Antibody Fv variants against a bacterial GIY-YIG nuclease family protein

Target, a GIY-YIG nuclease family protein: MRRHRYFVYILSNKYDTTLYIGFTNDLRRRLTEHREKLSEFSSKYRLTKLVYFEEHQYVLNARQRERTLKHWNREWKDKLVSDVNPDWRDLSDQIPLD

Starting Fv, with heavy chain (HC) and light chain (LC) each numbered sequentially: VH: QVQLVQSGAEVKKPGSSVKVSCKASGYTFITDHVSWVRQAPGQGLEWMGRIYLGFGTPNYAQKFQGRVTITADKSTSTAYMELSSLRSEDTAVYYCARASHDLGSYQTLQYWGQGTTVTVSS VL: QSVLTQPPSASGTPGQRVTISCSGSSSKVRGLSINWYQQLPGTAPKLLIYDNNKRPRGVPDRFSGSKSGTSASLAISGLQSEDEADYYCAAYDLFDKVYVFGGGIKLTVL

Predicted structure:
Amino acid sequence: MRRHRYFVYILSNKYDTTLYIGFTNDLRRRLTEHREKLSEFSSKYRLTKLVYFEEHQYVLNARQRERTLKHWNREWKDKLVSDVNPDWRDLSDQIPLD
Amino acid sequence: QVQLVQSGAEVKKPGSSVKVSCKASGYTFITDHVSWVRQAPGQGLEWMGRIYLGFGTPNYAQKFQGRVTITADKSTSTAYMELSSLRSEDTAVYYCARASHDLGSYQTLQYWGQGTTVTVSS
Amino acid sequence: QSVLTQPPSASGTPGQRVTISCSGSSSKVRGLSINWYQQLPGTAPKLLIYDNNKRPRGVPDRFSGSKSGTSASLAISGLQSEDEADYYCAAYDLFDKVYVFGGGIKLTVL
Repeated sequence: MRRHRYFVYILSNKYDTTLYIGFTNDLRRRLTEHREKLSEFSSKYRLTKLVYFEEHQYVLNARQRERTLKHWNREWKDKLVSDVNPDWRDLSDQIPLD
Repeated sequence: QVQLVQSGAEVKKPGSSVKVSCKASGYTFITDHVSWVRQAPGQGLEWMGRIYLGFGTPNYAQKFQGRVTITADKSTSTAYMELSSLRSEDTAVYYCARASHDLGSYQTLQYWGQGTTVTVSS
Repeated sequence: QSVLTQPPSASGTPGQRVTISCSGSSSKVRGLSINWYQQLPGTAPKLLIYDNNKRPRGVPDRFSGSKSGTSASLAISGLQSEDEADYYCAAYDLFDKVYVFGGGIKLTVL
């Protein structure tokens, strides 16, 4: 039986000074949307580097996790990213295939 | 299905080293990791460390820092834990355990190996 | 001192509801997710509860978890003889990048 896949993710700008936390059932499409939409406004707000993601089977768990992460102070968010992705690389090429 | 198969029991002398292997099938994500947990006879569970399989980044419990080395070989889907300068107190069952992505926490240890008994005796 | 502290033992009779506790020694435990493991004699541990109160597939709903502040509890309703086991709480300390187990609690059924 195919399992539902939900993602909680973190984007950063080029300089890793601003983070965005989001939730989606299609991480590739959502990342494309962020890159297309933000390129029309201001380069200082380009939150397009995928620095973290985690998968959830259940939508309610993903929503709760997203809310929890949004309320963390920046130091905790930095530790979460660094734990998996110590060089703060763009993880776009690591998104699981369907 | 994730299956974790560990190397067999070992008997070691004090001062020597042991290296335990943990072969797993189905490594699929860069954020997957393997932890090593030991249990001395009649004692509780003690986390030793873990390695993230994507970038090969290990982290160790402070108690074992300097004595434990955790590595992984992606080509064989095998993780290793090496403990040096063995003492009688290191006599224990050593487990590998894997976190699961599909439960929404990379910090759960859902899949466990069968355990490897290491006996350190003079 | 252990980051997570558990009493050494607990007991109950079949059909009872029992509660197993886990106390955090530091205020940072308030922000951590608590996992619970069951270890039957001679076997590897099994995940019962993750992220404080969530059950993996295959774990009966008579097992429930809760957390308040730095304290966590595992409740087992309708106690059965096969529930006789060691129970561990655990948490990942993201800040220090270490996983910690409580000392474990031996549950005796009757």

All structures here are computer models, and the effects on binding are predicted from them, not measured.

1. HC T31->N is predicted to be deleterious. In the starting design, this CDR-H1 threonine rests against target V84. The asparagine candidate cannot be placed reliably on the target, so its contacts are unknown, though a more polar side chain may be a poorer partner for valine. The starting design remains the template.

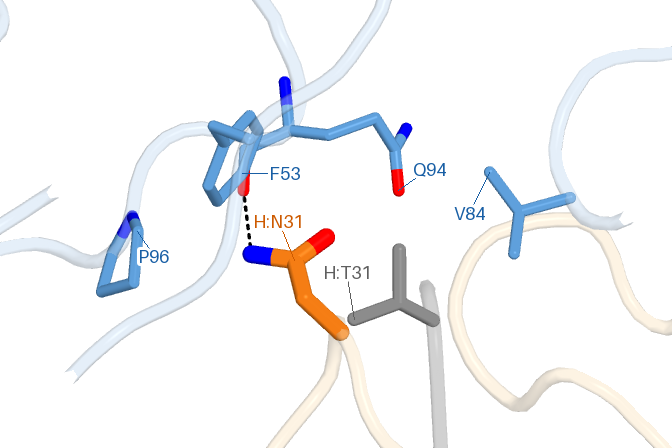
HC T31->N near target F53, V84, Q94 and P96, with the old side chain gray, the new one orange and target residues blue. These views use one predicted model apiece and draw its polar contacts as dashes; only those that persist from model to model count as bonds in the text.

2. With HC F55->L/LC K97->S, predicted affinity increases. In CDR-H2, the phenylalanine lies against target loop residues R89 and L91, whereas the leucine meets N85 and Q94, and HC T57 gains contact with target P86. In CDR-L3, the lysine only packs against target D83, while the short serine hydrogen-bonds to it. Either mutation could account for the gain, and both enter the template.

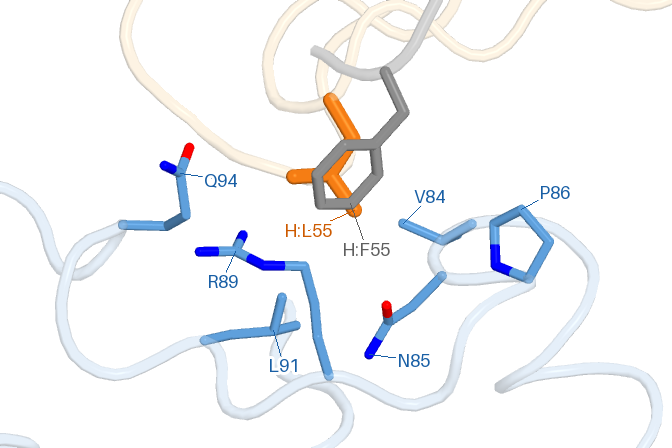
HC F55->L among target N85, P86, R89, L91 and Q94.

3. LC L94->F gives a predicted loss. The CDR-L3 leucine nestles among target W72, K79, L80 and D83, but phenylalanine reaches only W76 and K79. HC Y52 also loses its hydrogen bond to target D83, and LC Y92 its packing there. The rigid ring probably fits this largely helical surface less well than a branched aliphatic chain. Leucine stays.

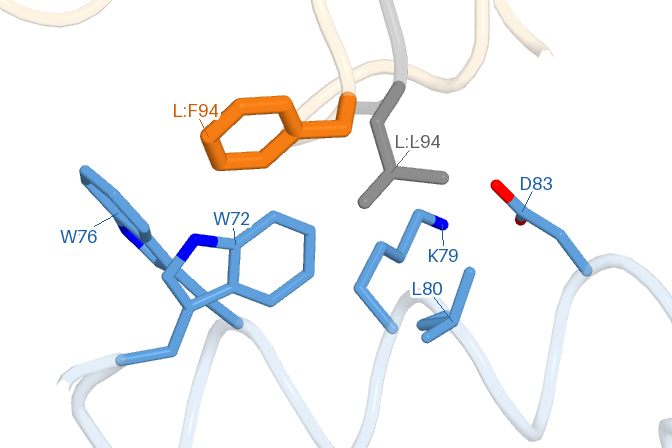
LC L94->F beside target W72, W76, K79, L80 and D83.

4. LC R57->K is predicted to be neutral. The CDR-L2 arginine only grazes target Q57 and Y58, and the lysine makes no lasting contact. Exchanging one positive side chain for another at the rim of the interface seems to matter little. The template is unchanged.

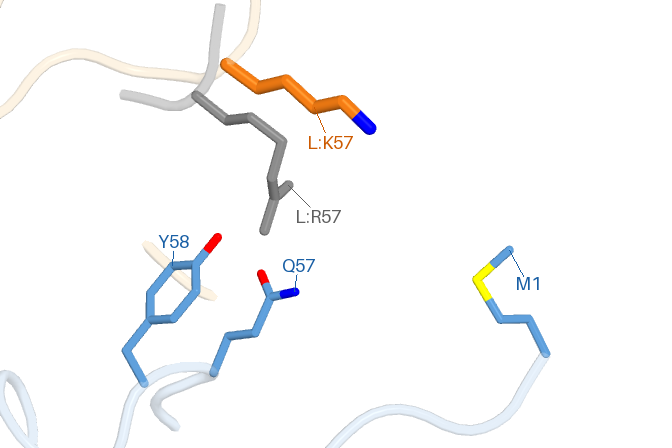
LC R57->K with target M1, Q57 and Y58.

5. For HC G54->L, computed binding goes up sharply. Glycine in this CDR-H2 position hardly reaches target Q94, while leucine packs against both Q94 and the strand residue F53. CDR-H1 also changes partners: HC Y27 and F29 meet target R3, and HC T31 moves from target Y52 to F53. Covering an aromatic ring with a new nonpolar side chain plausibly outweighs the losses, which include the hydrogen bond from HC Y52 to target D83. This candidate becomes the template.

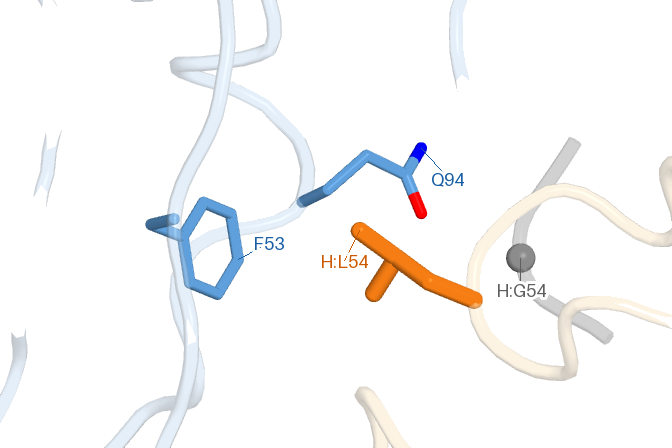
HC G54->L next to target F53 and Q94.

6. LC L94->G brings a large predicted loss. In the template, the leucine spans target W72, W76, K79, L80 and D83, whereas glycine merely brushes K79. The Fv shifts on the target, and CDR-H1 gives up packing against target R3 and F53 for contacts with V84, Q94 and P96. Together with the phenylalanine result, this suggests that the site needs nonpolar bulk of a particular shape to hold the Fv in place. Leucine is kept.

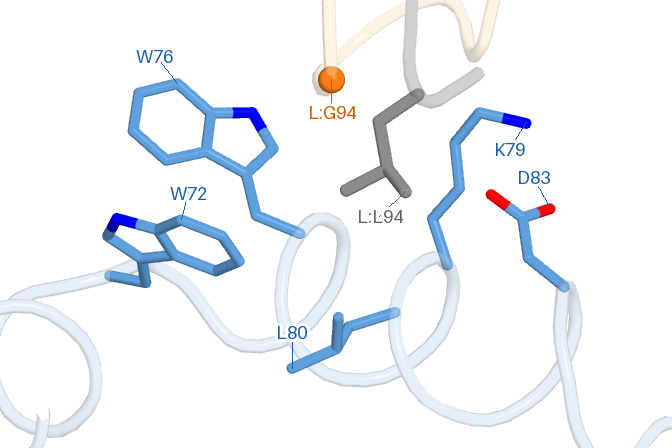
LC L94->G facing target W72, W76, K79, L80 and D83.

7. HC T28->Y leaves predicted affinity about the same. The CDR-H1 threonine hydrogen-bonds to target R3 through its backbone. Tyrosine has no persistent contact, and HC F29 also stops packing against target R3. These particular contacts appear to be dispensable, but the ring adds nothing in return, and the template keeps threonine.

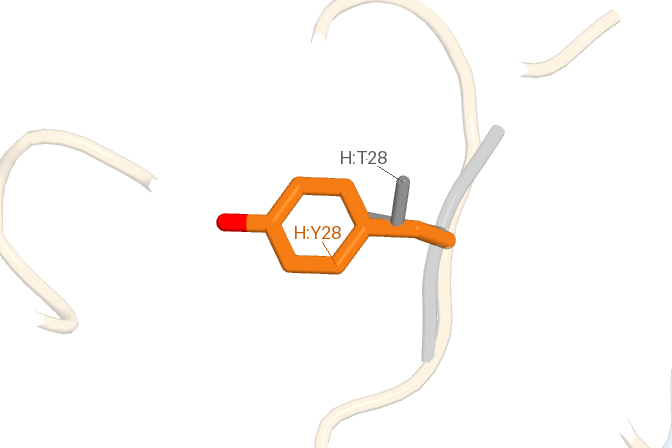
HC T28->Y, with no target residue close enough to be drawn.

8. HC R50->H/LC Y92->K is computed to be strongly unfavorable. Both original residues engage target D83: the CDR-H2 arginine forms a salt bridge and a hydrogen bond to its backbone, and the CDR-L3 tyrosine packs against it and hydrogen-bonds to it. Neither replacement holds on to the target. Nearby, HC Y106 loses target L80 and LC L94 loses target K79. The grip on this helix apparently loosens, though the pair alone cannot show which mutation is responsible. Neither is retained.

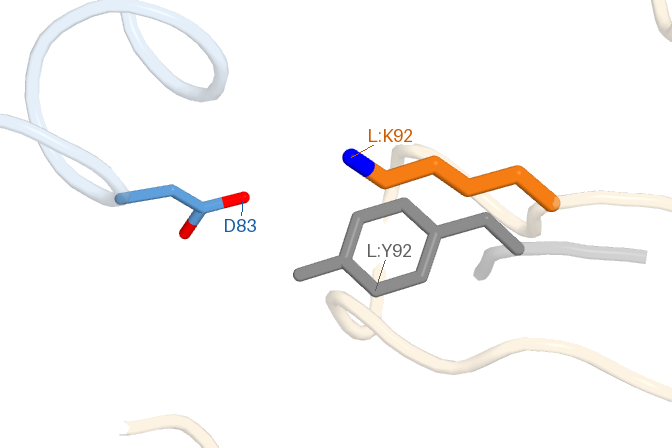
LC Y92->K beside target D83.

9. HC R50->N produces no appreciable change in computed binding. Asparagine gives up the arginine's salt bridge and hydrogen bond with target D83 and forms nothing stable in their place. A salt bridge can be worth little once the cost of removing water from its charges is paid, which may be the case here. This points toward LC Y92->K as the main problem in candidate 8, although histidine at HC 50 is not tested alone. Arginine stays in the template.

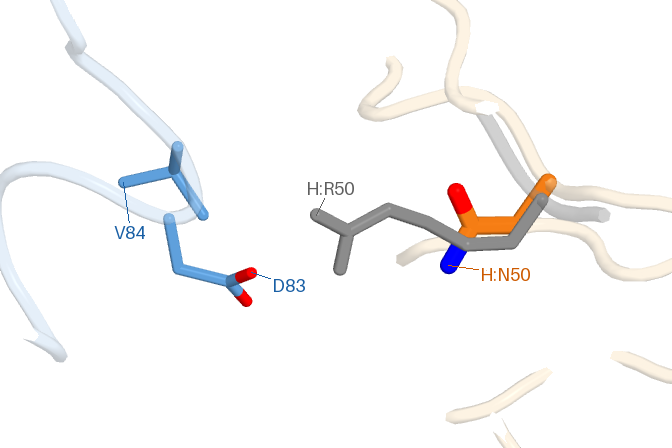
HC R50->N near target D83 and V84.

10. Predicted affinity decreases with HC T28->I. The backbone hydrogen bond to target R3 disappears, and isoleucine finds no partner. HC Y27 and F29 both leave target R3, while HC T31 slips from target F53 back to Y52. Since tyrosine loses the same hydrogen bond without a predicted penalty, the wider rearrangement of CDR-H1 is the likelier cause. The mutation is dropped.

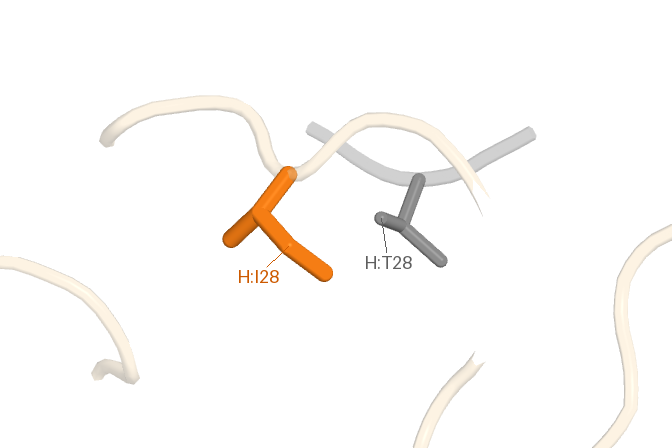
HC T28->I, with the old binder laid onto the new pose and no target residue near enough to show.

11. HC T28->M/HC F29->G is predicted to be neutral. Methionine lacks the backbone hydrogen bond to target R3. The phenylalanine lies across target R3, E55, H56 and Q57, whereas glycine only skims E55. Meanwhile, HC Y27 gains packing and a hydrogen bond with target E55, which may compensate. The ring at HC 29 seems less valuable than its broad contact suggests, at least in this pairing. The template stands.

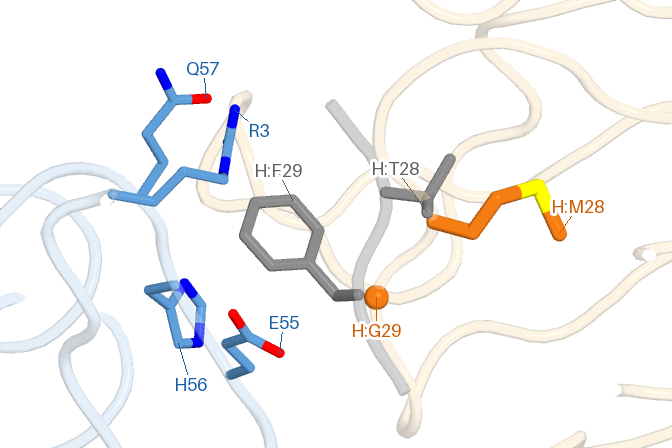
HC T28->M/HC F29->G with target R3, E55, H56 and Q57.

12. Computed binding goes down for HC R50->E/LC R57->S. Glutamate loses the arginine's interactions with target D83, while LC 57 has no stable contact before or after. Asparagine at HC 50 loses the same interactions at no predicted cost, so repulsion between the new carboxylate and target D83 is a reasonable explanation. A contribution from the LC mutation cannot be excluded, and neither is carried forward.

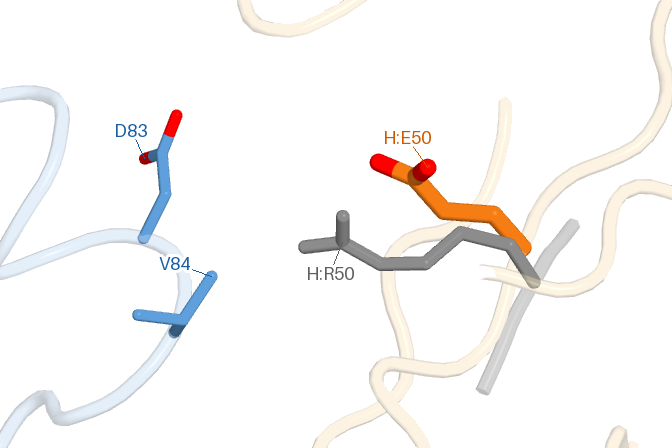
HC R50->E near target D83 and V84.

13. HC F29->S yields a predicted gain. In place of a ring spread over target R3, E55, H56 and Q57, serine sits against E55 and hydrogen-bonds to it. In CDR-H3, HC D102 gains hydrogen bonds to the backbone and side chain of target Q57, although HC Y106 loses contact with target R65. A small hydroxyl donor probably suits this polar patch better than phenylalanine, and it offers a side-chain bond that glycine cannot. Serine joins the template.

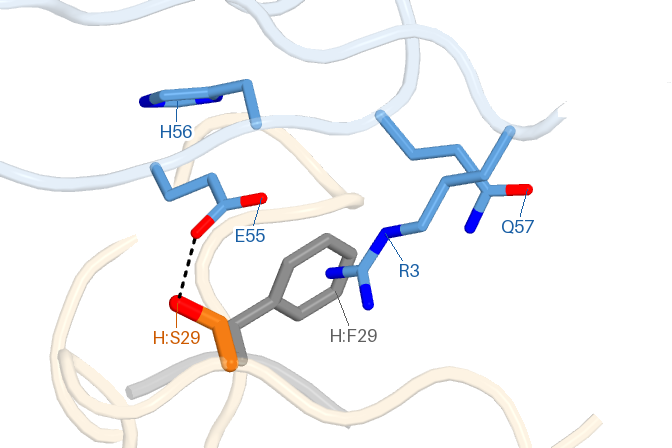
HC F29->S alongside target R3, E55, H56 and Q57.

14. HC Y27->R is computed to be unfavorable. The CDR-H1 tyrosine leans on target R3. Arginine forms a salt bridge with target E55, but also brings its positive charge close to target R3 and R5, and HC D102 loses a hydrogen bond to target Q57 and its packing with Y58. Repulsion and the lost contacts likely cost more than the salt bridge returns. Tyrosine remains.

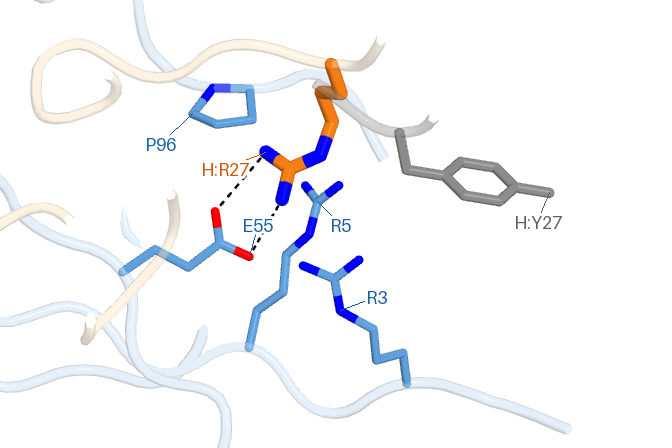
HC Y27->R near target R3, R5, E55 and P96, with the old binder laid onto the new pose.

15. With HC T31->N/HC H101->L, predicted affinity decreases. Asparagine preserves the threonine's contact with target E54 and its hydrogen bond to the E55 backbone, but trades packing against target F53 for a bond to that residue's backbone. In CDR-H3, leucine still touches target E54 and H56, yet lacks the histidine's backbone hydrogen bond to H56. HC S29 also lets go of target E55, and HC D102 of the target Q57 backbone. The pair seems to disturb the polar network along this strand. HC T31->N is also unfavorable in candidate 1, but its share on this template is unknown. Neither mutation is kept.

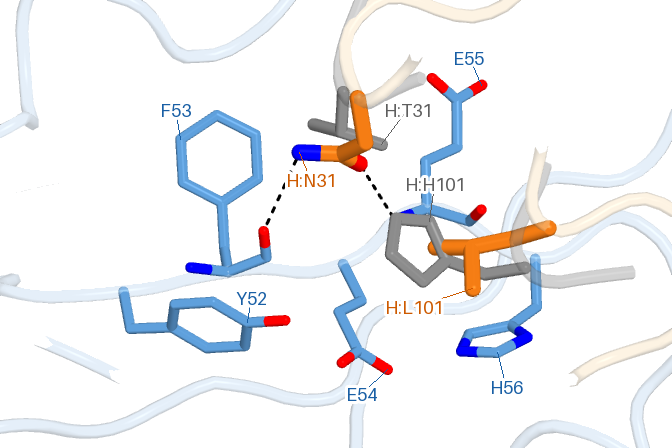
HC T31->N/HC H101->L along target Y52, F53, E54, E55 and H56.

The best design overall is candidate 13, which carries HC F29->S/HC G54->L/HC F55->L/LC K97->S. Its predicted affinity is far higher than that of the starting design, and its interface is modelled with confidence.

Final Fv: VH: QVQLVQSGAEVKKPGSSVKVSCKASGYTSITDHVSWVRQAPGQGLEWMGRIYLLLGTPNYAQKFQGRVTITADKSTSTAYMELSSLRSEDTAVYYCARASHDLGSYQTLQYWGQGTTVTVSS VL: QSVLTQPPSASGTPGQRVTISCSGSSSKVRGLSINWYQQLPGTAPKLLIYDNNKRPRGVPDRFSGSKSGTSASLAISGLQSEDEADYYCAAYDLFDSVYVFGGGIKLTVL

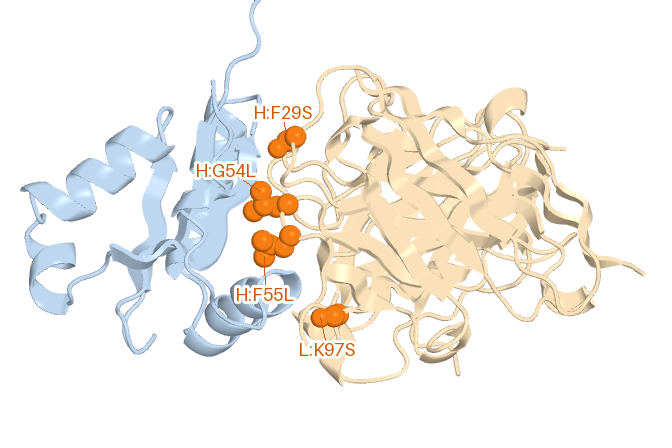
The whole final complex, with the target pale blue, the binder pale orange and side chains that differ from the start shown as orange spheres.

The predictions favor a binder with aliphatic side chains on two patches of this target. LC L94 covers target W72, W76, K79 and L80, with LC F95 beside it. HC L54 covers target F53 and Q94, while neighboring HC L55 meets target N85, L91 and Q94. Leucine has the clearest support at LC 94 and HC 54, where glycine is predicted to be far worse.

Between and around these patches, the predictions favor well-placed hydrogen bonds. Target D83 accepts them from LC Y92, LC S97 and HC Y106, whereas its salt bridge with HC R50 appears optional. Along target F53 to Q57, the preferred arrangement has small hydroxyl residues at HC 29 and HC 31, accompanied by HC H101 and D102, with the uncharged ring of HC Y27 against nearby target R3.

The changes to avoid, by the same predictions, are glycine or phenylalanine at LC 94, arginine at HC 27 near target R3 and R5, isoleucine at HC 28 and asparagine at HC 31. Paired mutations also caution, less firmly, against lysine at LC 92 and an acid at HC 50 facing target D83. Tyrosine at HC 28 and lysine at LC 57 are tolerated but bring no predicted gain.